The target is peroxiredoxin sll1621 from Synechocystis sp.

Target sequence: MTPERVPSVVFKTRVRDESVPGPNPYRWEDKTTEQIFGGKKVVLFSLPGAFTPTCSSNHLPRYEQLFEEFQALGVDDIICLSVNDAFVMFQWGKQIGADKVKLLPDGNGEFTRKMGMLVEKSNLGFGMRSWRYSMFVNDGKIEKMFIEPEFGDNCPVDPFECSDADTMLAYLKGAEAPGVSEPVKAFVG

Starting nanobody, numbered sequentially along the chain: QVQLVESGGGLVQPGGSLRLSCAASGFTFSKYRMTWVRQAPGKGPEWIADIIFNLPIYRDDSTKGRFTISRDNAKNTLYLQMTSLKPEDTALYYCTARSIYYEPGDKPLSYRGPGTQVTVSS

The predicted pose of the binder on its target:
């Protein structure tokens, strides 16, 4: 079963800090679930990995492209989450040119595990990764999730049917069809 | 049984107009993402537009502004209004339906119609 609220975790992130001497003015910073989601309307999408084809060519770029549309609807942040460390996420963001979407490293997979979205991708040599999904979170309450079909370990395909930015934008802009707004059931086997 | 049946194609002169219809049955129409796709002989498919709930999304710059996607949920029908038609618009036009709601273990739920031919020629 998916949680009603985002789980409490600590993310290991790197932040710019001008007080750090030298050519790399960055430091480690722990960020909590409350710091990220508290008091905010957040669109979060999660994907199998930085630098991978669908993630790099479509999923992240389309959320970036539509950022102002989401902002106009009252979304405070758009977050791309992946089971990758902060160094990988930073370099990926630079390559894509993602300036508006915030990249959130879930390198230990703790948030993803507590969401019930952590899967094996050993068939690809990825280890444990996030299933592809999107959600709208209001002050830590999960109000809507779009979870890709065929959920499971070592899925031979990478579905991309419903977690895209256009589906989320359509949801936020208008009434979805009656009877289709219920929370998605848990995907843990 | 899911069915998607397109109609409204035919032969039209350049600059003309056509309205394509896609009649749907066998699923809850309003819950599905609907798409118009075209394919000319020897070419890959071209995604023209989607409609998700009440939000149209135009994906093809060459038809944007000339083609309009819409749906009537009471009639279970998807439409494509085409204007200012060009010979380059000649193709088989078909609709697709794709679910955005899944239970654990679901396969992708998507369907395609047989299409309707549009030919733009003098």
């Amino acid at each position: 079963m998916t949680p009603e609220r985002v789980p409490s975790v600590v993310f290991k992130t790197r932040v710019r800090d001008e007080s750090v001497p030298g050519p790399n003015p960055y430091r480690w910073e722990d960020k909590t679930t409350e710091q990220i989601f508290g008091g905010k309307k957040v669109v979060l999408f999660s994907l199998p990995g930085a630098f991978t084809p669908t993630c790099s060519s479509n999923h992240l770029p389309r959320y970036e492209q539509l950022f102002e549309e989401f902002q106009a609807l009252g979304v405070d942040d758009i977050i791309c989450l992946s089971v990758n460390d902060a160094f990988v996420m930073f370099q990926w963001g630079k390559q894509i040119g993602a300036d508006k979407v915030k990249l959130l490293p879930d390198g230990n997979g703790e948030f993803t595990r507590k969401m019930g979205m952590l899967v094996e991708k050993s068939n690809l040599g990825f280890g444990m990764r996030s299933w592809r999904y999107s959600m709208f979170v209001n002050d830590g309450k999960i109000e809507k999730m779009f979870i890709e079909p065929e959920f499971g370990d070592n899925c031979p395909v990478d579905p991309f049917e419903c977690s895209d930015a256009d589906t989320m934008l359509a949801y936020l802009k208008g009434a979805e069809a009656p009877g289709v707004s219920e929370p998605v059931k848990a995907f843990v086997g | 049984q899911v069915q998607l049946v397109e109609s409204g194609g035919g032969l039209v002169q350049p600059g003309g107009s056509l309205r394509l219809s896609c009649a749907a049955s066998g699923f809850t129409f309003s819950k599905y993402r609907m798409t118009w796709v075209r394919q000319a002989p020897g070419k890959g498919p071209e995604w023209i537009a989607d409609i998700i709930f009440n939000l149209p999304i135009y994906r093809d710059d060459s038809t944007k502004g000339r083609f309009t996607i819409s749906r009537d949920n009471a009639k279970n029908t998807l439409y494509l209004q085409m204007t200012s038609l060009k010979p380059e618009d000649t193709a088989l036009y078909y609709c697709t339906a794709r679910s955005i709601y899944y239970e654990p273990g679901d396969k992708p739920l998507s369907y395609r119609g047989p299409g309707t031919q549009v030919t733009v020629s003098s």

All structures here, and all verdicts on binding, are computed rather than measured.

## Round 1: R98Y

Should R98Y bind worse than the starting design? Yes, it is predicted to bind far worse. The binder's Arg98, in CDR3, forms a salt bridge with target Glu161. Tyrosine cannot supply that positive charge, which may explain why the variant has no reliable pose.

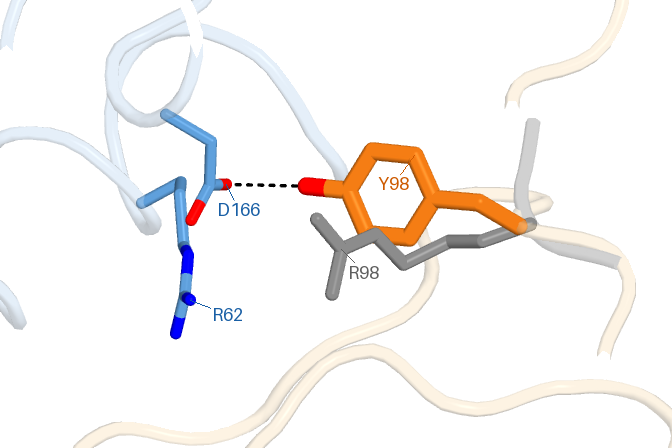
R98Y, with the old binder laid onto the new pose: old side chain gray, new one orange, and target Arg62 and Asp166 blue. These views use one predicted model apiece and draw its polar contacts as dashes; the discussion ignores those that don't recur across predictions.

## Round 2: I52V+P104L+S110R

Does I52V+P104L+S110R help or harm? It harms predicted binding severely. Beforehand, the binder's Ile52 rests on the target helix at Asp166, Thr167 and Ala170, its Pro104 meets target Phe187, and its Ser110 has no steady partner. Afterwards the placement is uncertain, and no single swap can be blamed.

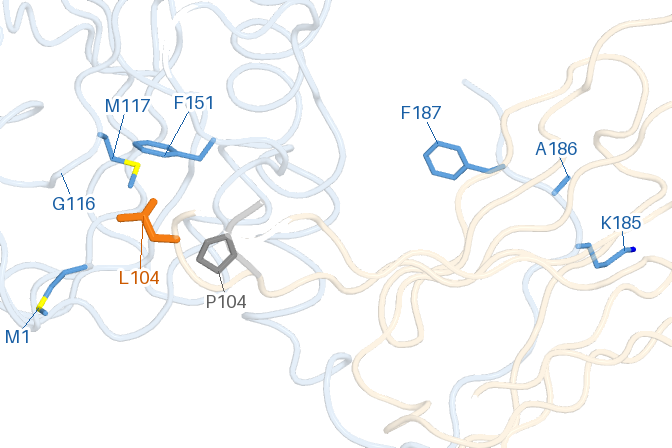
P104L with target Met1, Gly116, Met117, Phe151, Lys185, Ala186 and Phe187.

## Round 3: R33S+I52Q+F53L

Could you say whether R33S+I52Q+F53L is favorable? No, it is modelled as highly unfavorable, with no dependable pose. The binder gives up CDR1's Arg33, which pairs with target Asp164, and alters two hydrophobic CDR2 residues lying around target Ala170. Lost charge and disturbed packing could both contribute.

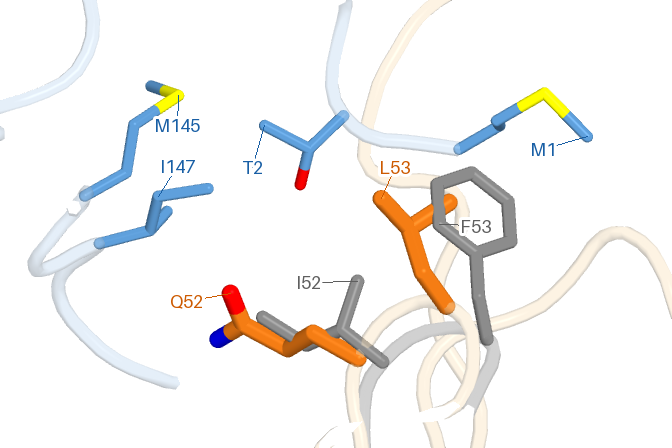
F53L+I52Q with target Met1, Thr2, Met145 and Ile147, the old binder overlaid on the new pose.

## Round 4: K107T

How does K107T look for binding? Poor: predicted binding falls sharply. The binder's Lys107, in CDR3, lies against target Glu150 and forms a salt bridge with it. Short, neutral threonine probably replaces neither interaction, and no convincing complex emerges.

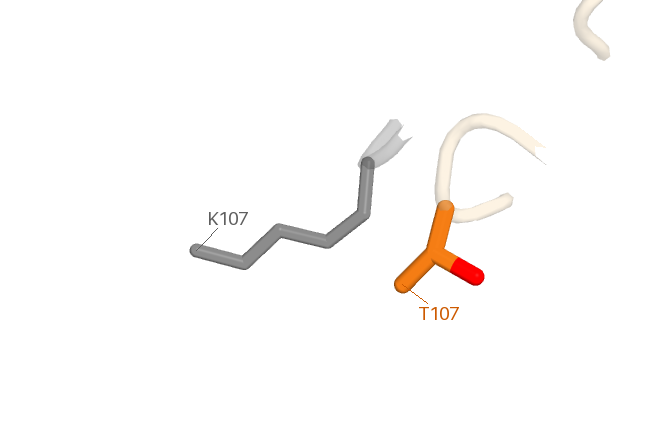
K107T, the old binder overlaid on the new pose, with no target residue near enough to draw.

## Round 5: F53N+L55D+P104H

Should we expect weaker binding from F53N+L55D+P104H? Yes, much weaker in the prediction. The binder's Phe53 and Leu55 cover a target patch including Leu169, Ala170 and Tyr171. Polar replacements may suit it badly, but the binder's Pro104 changes too, and the new pose is too uncertain to interpret.

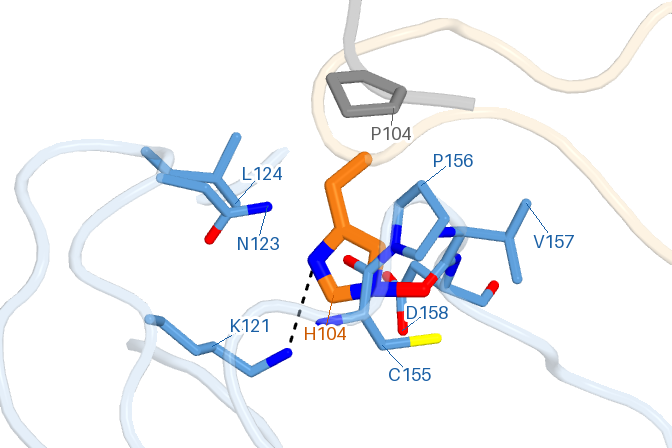
P104H with target Lys121, Asn123, Leu124 and Cys155 through Asp158, the old binder overlaid on the new pose.

## Round 6: Y102I+D106E

Plainly, does Y102I+D106E help or harm? It does great harm to computed binding. The binder's Tyr102 sits against target Pro149, Glu161 and Cys162, while its Asp106 makes a backbone-to-backbone hydrogen bond with target Glu150. Losing the ring or disturbing the loop could explain why the variant cannot be placed reliably.

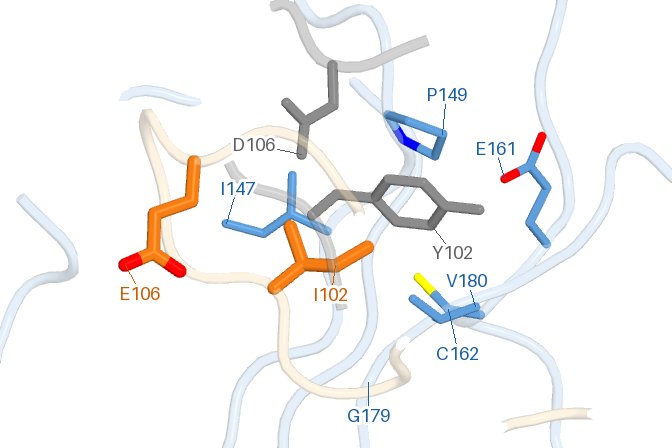
Y102I+D106E with target Ile147, Pro149, Glu161, Cys162, Gly179 and Val180.

## Round 7: E103K+D106E

Is E103K+D106E a favorable change? No, it is predicted to be far worse and lacks a trustworthy pose. The binder's Glu103 only grazes target Phe187, and its Asp106 bonds through the backbone, so contacts explain little. D106E recurs from round 6 but is not tested alone.

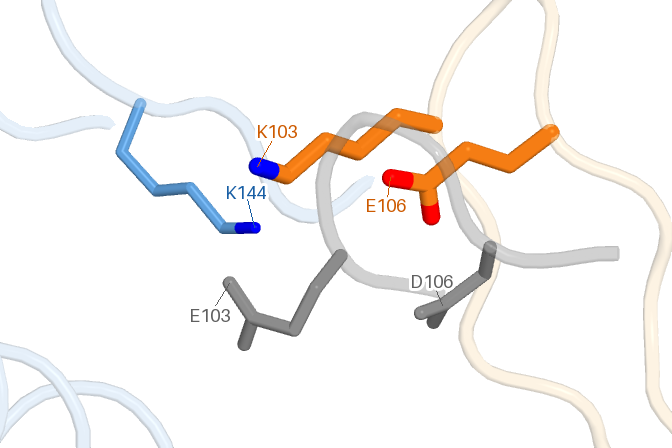
E103K+D106E with target Lys144, the old binder overlaid on the new pose.

## Round 8: I100W

How does I100W look? Poor, with a large predicted loss and no settled pose. The binder's Ile100, in CDR3, fits against target Cys162 and Thr167. Tryptophan is also hydrophobic, but probably too bulky for that space.

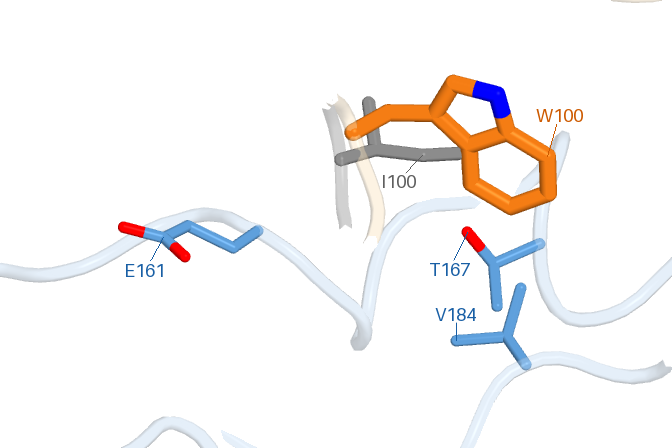
I100W with target Glu161, Thr167 and Val184, the old binder overlaid on the new pose.

## Round 9: I100V+S110R

Should I100V+S110R bind worse than the start, still our working design? No, it is predicted to bind better, and both swaps are kept. The binder's smaller Val100 preserves the contacts with target Cys162 and Thr167. Its Arg110 forms a salt bridge with target Glu161, where serine had no steady partner, and its Leu55 now reaches target Lys173. The added charge pair is a plausible cause, though neither swap is isolated.

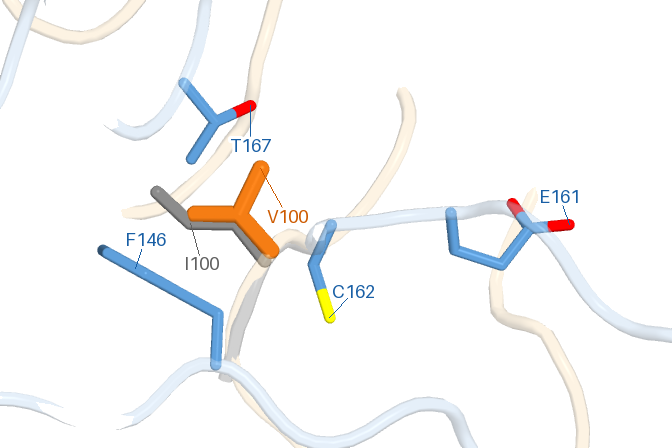
I100V with target Phe146, Glu161, Cys162 and Thr167.

## Round 10: Y101E

Is Y101E a help or a harm? A help to predicted binding, so it joins the working design. In CDR3, the binder trades Tyr101's hydrogen bond to target Glu176 for a salt bridge to Lys144, on a target strand. Pairing opposite charges appears to be worth more here.

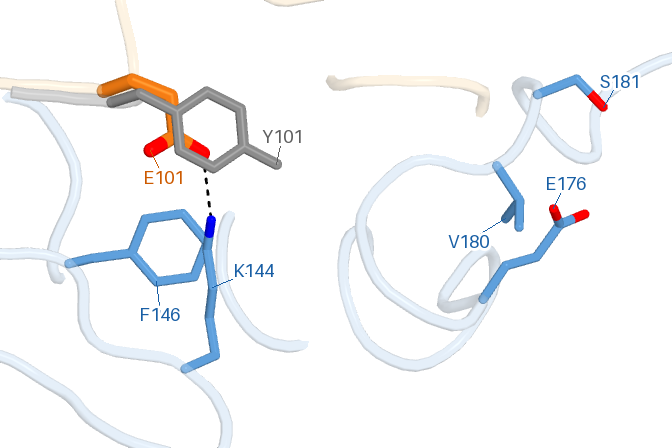
Y101E with target Lys144, Phe146, Glu176, Val180 and Ser181.

## Round 11: F53V+I57D

Would you call F53V+I57D favorable? No, modelled binding is far worse, and the pose becomes unreliable. The binder loses the ring covering target Ala170 and Tyr171, while its Ile57, which touches target Asp166, turns acidic. Repulsion between the aspartates is one possible cause.

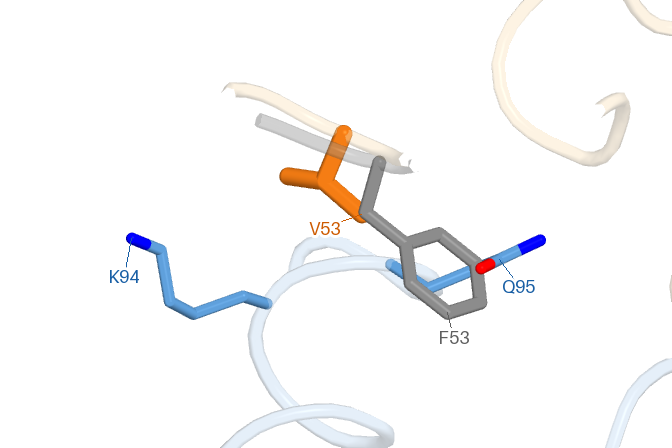
F53V with target Lys94 and Gln95, the old binder overlaid on the new pose.

## Round 12: I52V+P104L+P108A

What is the outlook for I52V+P104L+P108A? Mildly promising: predicted binding improves slightly, and all three are kept. The pose shifts. The binder's Pro104 had no steady contact in the working design, whereas Leu104 nestles against the target's hydrophobic Met117, Ile147 and Phe151. Binder Val52 keeps target Thr167 and Ala170 but leaves Asp166. Binder Ala108 stays on target Pro149, exchanging packing against Glu150 and Glu161 for a backbone hydrogen bond to Glu150.

Elsewhere, the binder's Phe53 gains target Phe146, its Tyr102 leaves target Glu161, and its Arg59 loses both a salt bridge to target Asp166 and a like-charge approach to target Arg62. These gains and losses may nearly cancel. I52V and P104L also appear in the poor round 2 variant, so their effect seems to depend on the surrounding sequence.

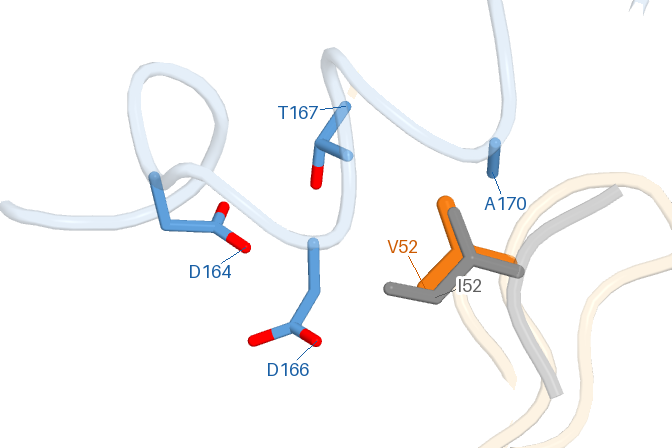
I52V with target Asp164, Asp166, Thr167 and Ala170.

## Round 13: F53D

Should F53D bind worse than the working design? Yes, it is predicted to. The binder's Phe53 lies against target Phe146, Ala170 and Tyr171, whereas aspartate merely brushes Ala170. A charge is probably unwelcome beside this largely nonpolar patch, and a new contact between binder Leu104 and target Met1 does not make up the loss.

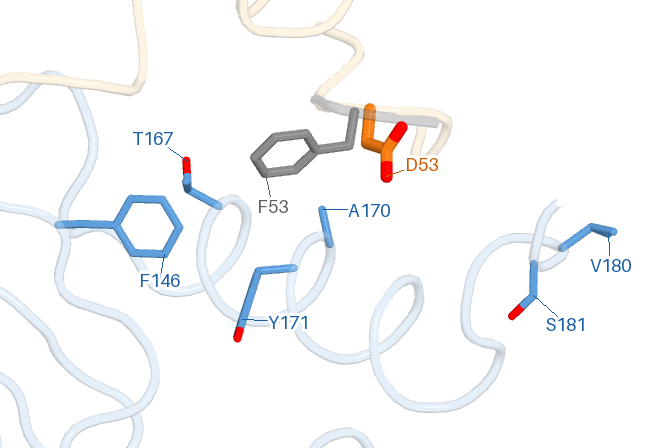
F53D with target Phe146, Thr167, Ala170, Tyr171, Val180 and Ser181.

## Round 14: F53G

Does F53G help or hurt? Neither, really: computed binding is about the same, and the working design keeps Phe53. Glycine retains none of the ring's contacts, but its neighbors adjust. The binder's Val52 moves from target Thr167 to Asp166, its Asn54 meets target Val184, and its Leu55 meets target Phe187. These may compensate, and the result suggests that aspartate's penalty involves more than the missing ring.

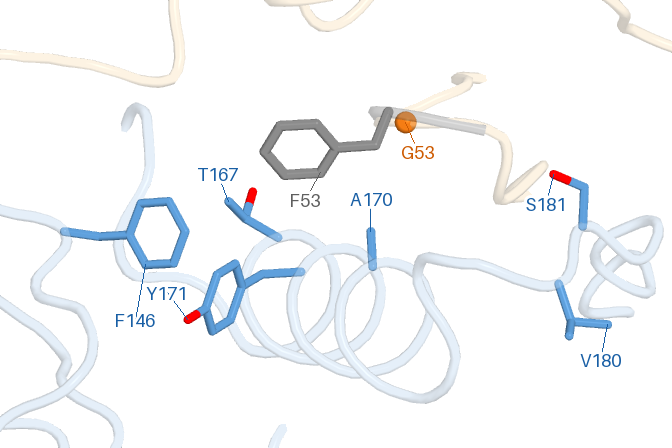
F53G with target Phe146, Thr167, Ala170, Tyr171, Val180 and Ser181.

## Round 15: R98M+V100H+R110Y

May I ask whether R98M+V100H+R110Y is favorable? No, the prediction is strongly unfavorable, with no credible pose. Both binder arginines that pair with target Glu161 disappear, and a larger, polar histidine replaces the valine against target Cys162 and Thr167. This echoes rounds 1 and 8, though the effects cannot be separated.

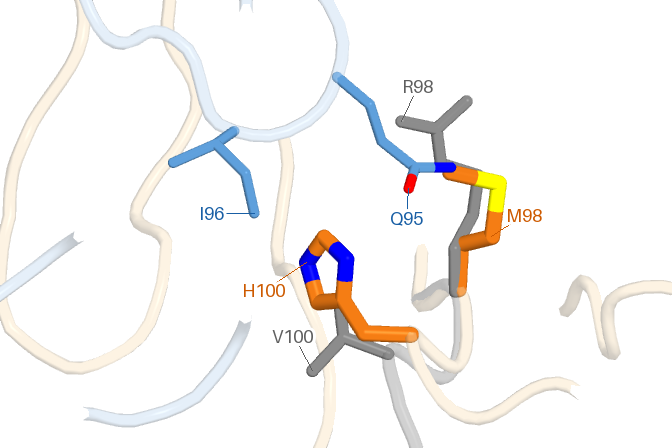
V100H+R98M with target Gln95 and Ile96, the old binder overlaid on the new pose.

## Round 16: N54M+L55E

How does N54M+L55E look? A little poor: predicted binding slips slightly, so neither swap is kept. Binder position 54 only skims the target before and after. The binder's Glu55 gains a salt bridge with target Lys173 but loses leucine's contact with target Leu169. Elsewhere, binder Arg59 pairs again with target Asp166, and binder Asp72 nears target Glu182. Lost packing and that repulsion may just outweigh the new charge pairs.

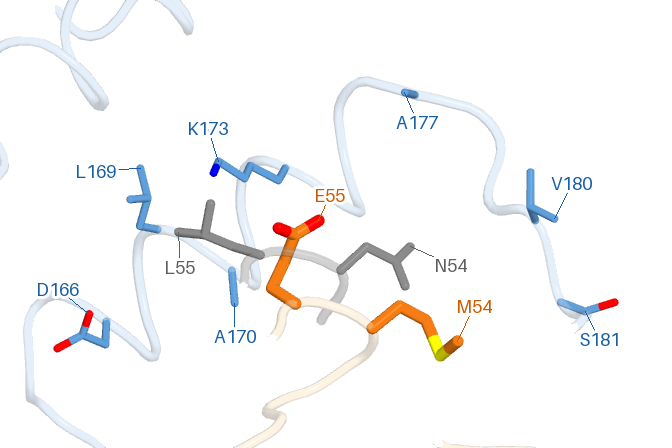
L55E+N54M with target Asp166, Leu169, Ala170, Lys173, Ala177, Val180 and Ser181.

## Which design comes out best?

The round 12 design, carrying I52V+I100V+Y101E+P104L+P108A+S110R, is predicted to bind far better than the start, and its interface is modelled with confidence.

Final sequence: QVQLVESGGGLVQPGGSLRLSCAASGFTFSKYRMTWVRQAPGKGPEWIADIVFNLPIYRDDSTKGRFTISRDNAKNTLYLQMTSLKPEDTALYYCTARSVEYELGDKALRYRGPGTQVTVSS

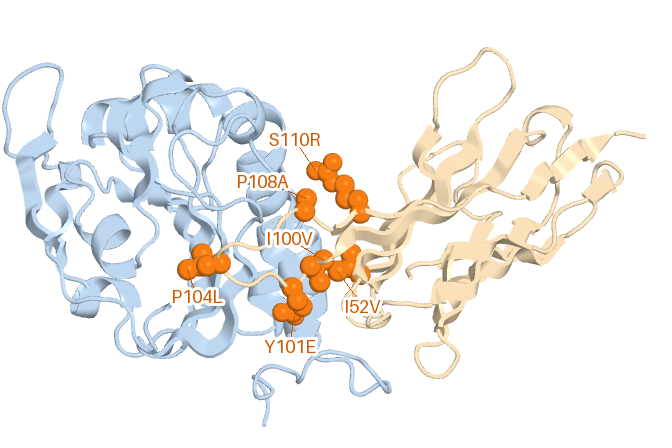
The final complex, with the target pale blue, the binder pale orange and side chains that differ from the start as orange spheres.

## What does this target want from a binder?

The predictions favor positive side chains facing the target's acidic loop residues: binder Arg98 and Arg110 at Glu161, binder Lys107 at Glu150, and binder Arg33 at Asp164. Single swaps support Arg98 and Lys107 most directly, along with the binder's acidic Glu101 opposite target Lys144.

They also favor hydrophobic groups of fitting size: a compact residue at binder position 100, the binder's Tyr102 against target Pro149 and Cys162, and its Val52, Leu55 and Ile57 along the target helix. In the final combination, binder Leu104 covers target Met117, Ile147 and Phe151, while binder Asp106 and Ala108 hold target Glu150 through backbone hydrogen bonds. Binder position 53 accepts phenylalanine or glycine.

The changes to avoid, by these predictions, are removing the binder's charge at 98 or 107, crowding position 100, and placing aspartate at 53.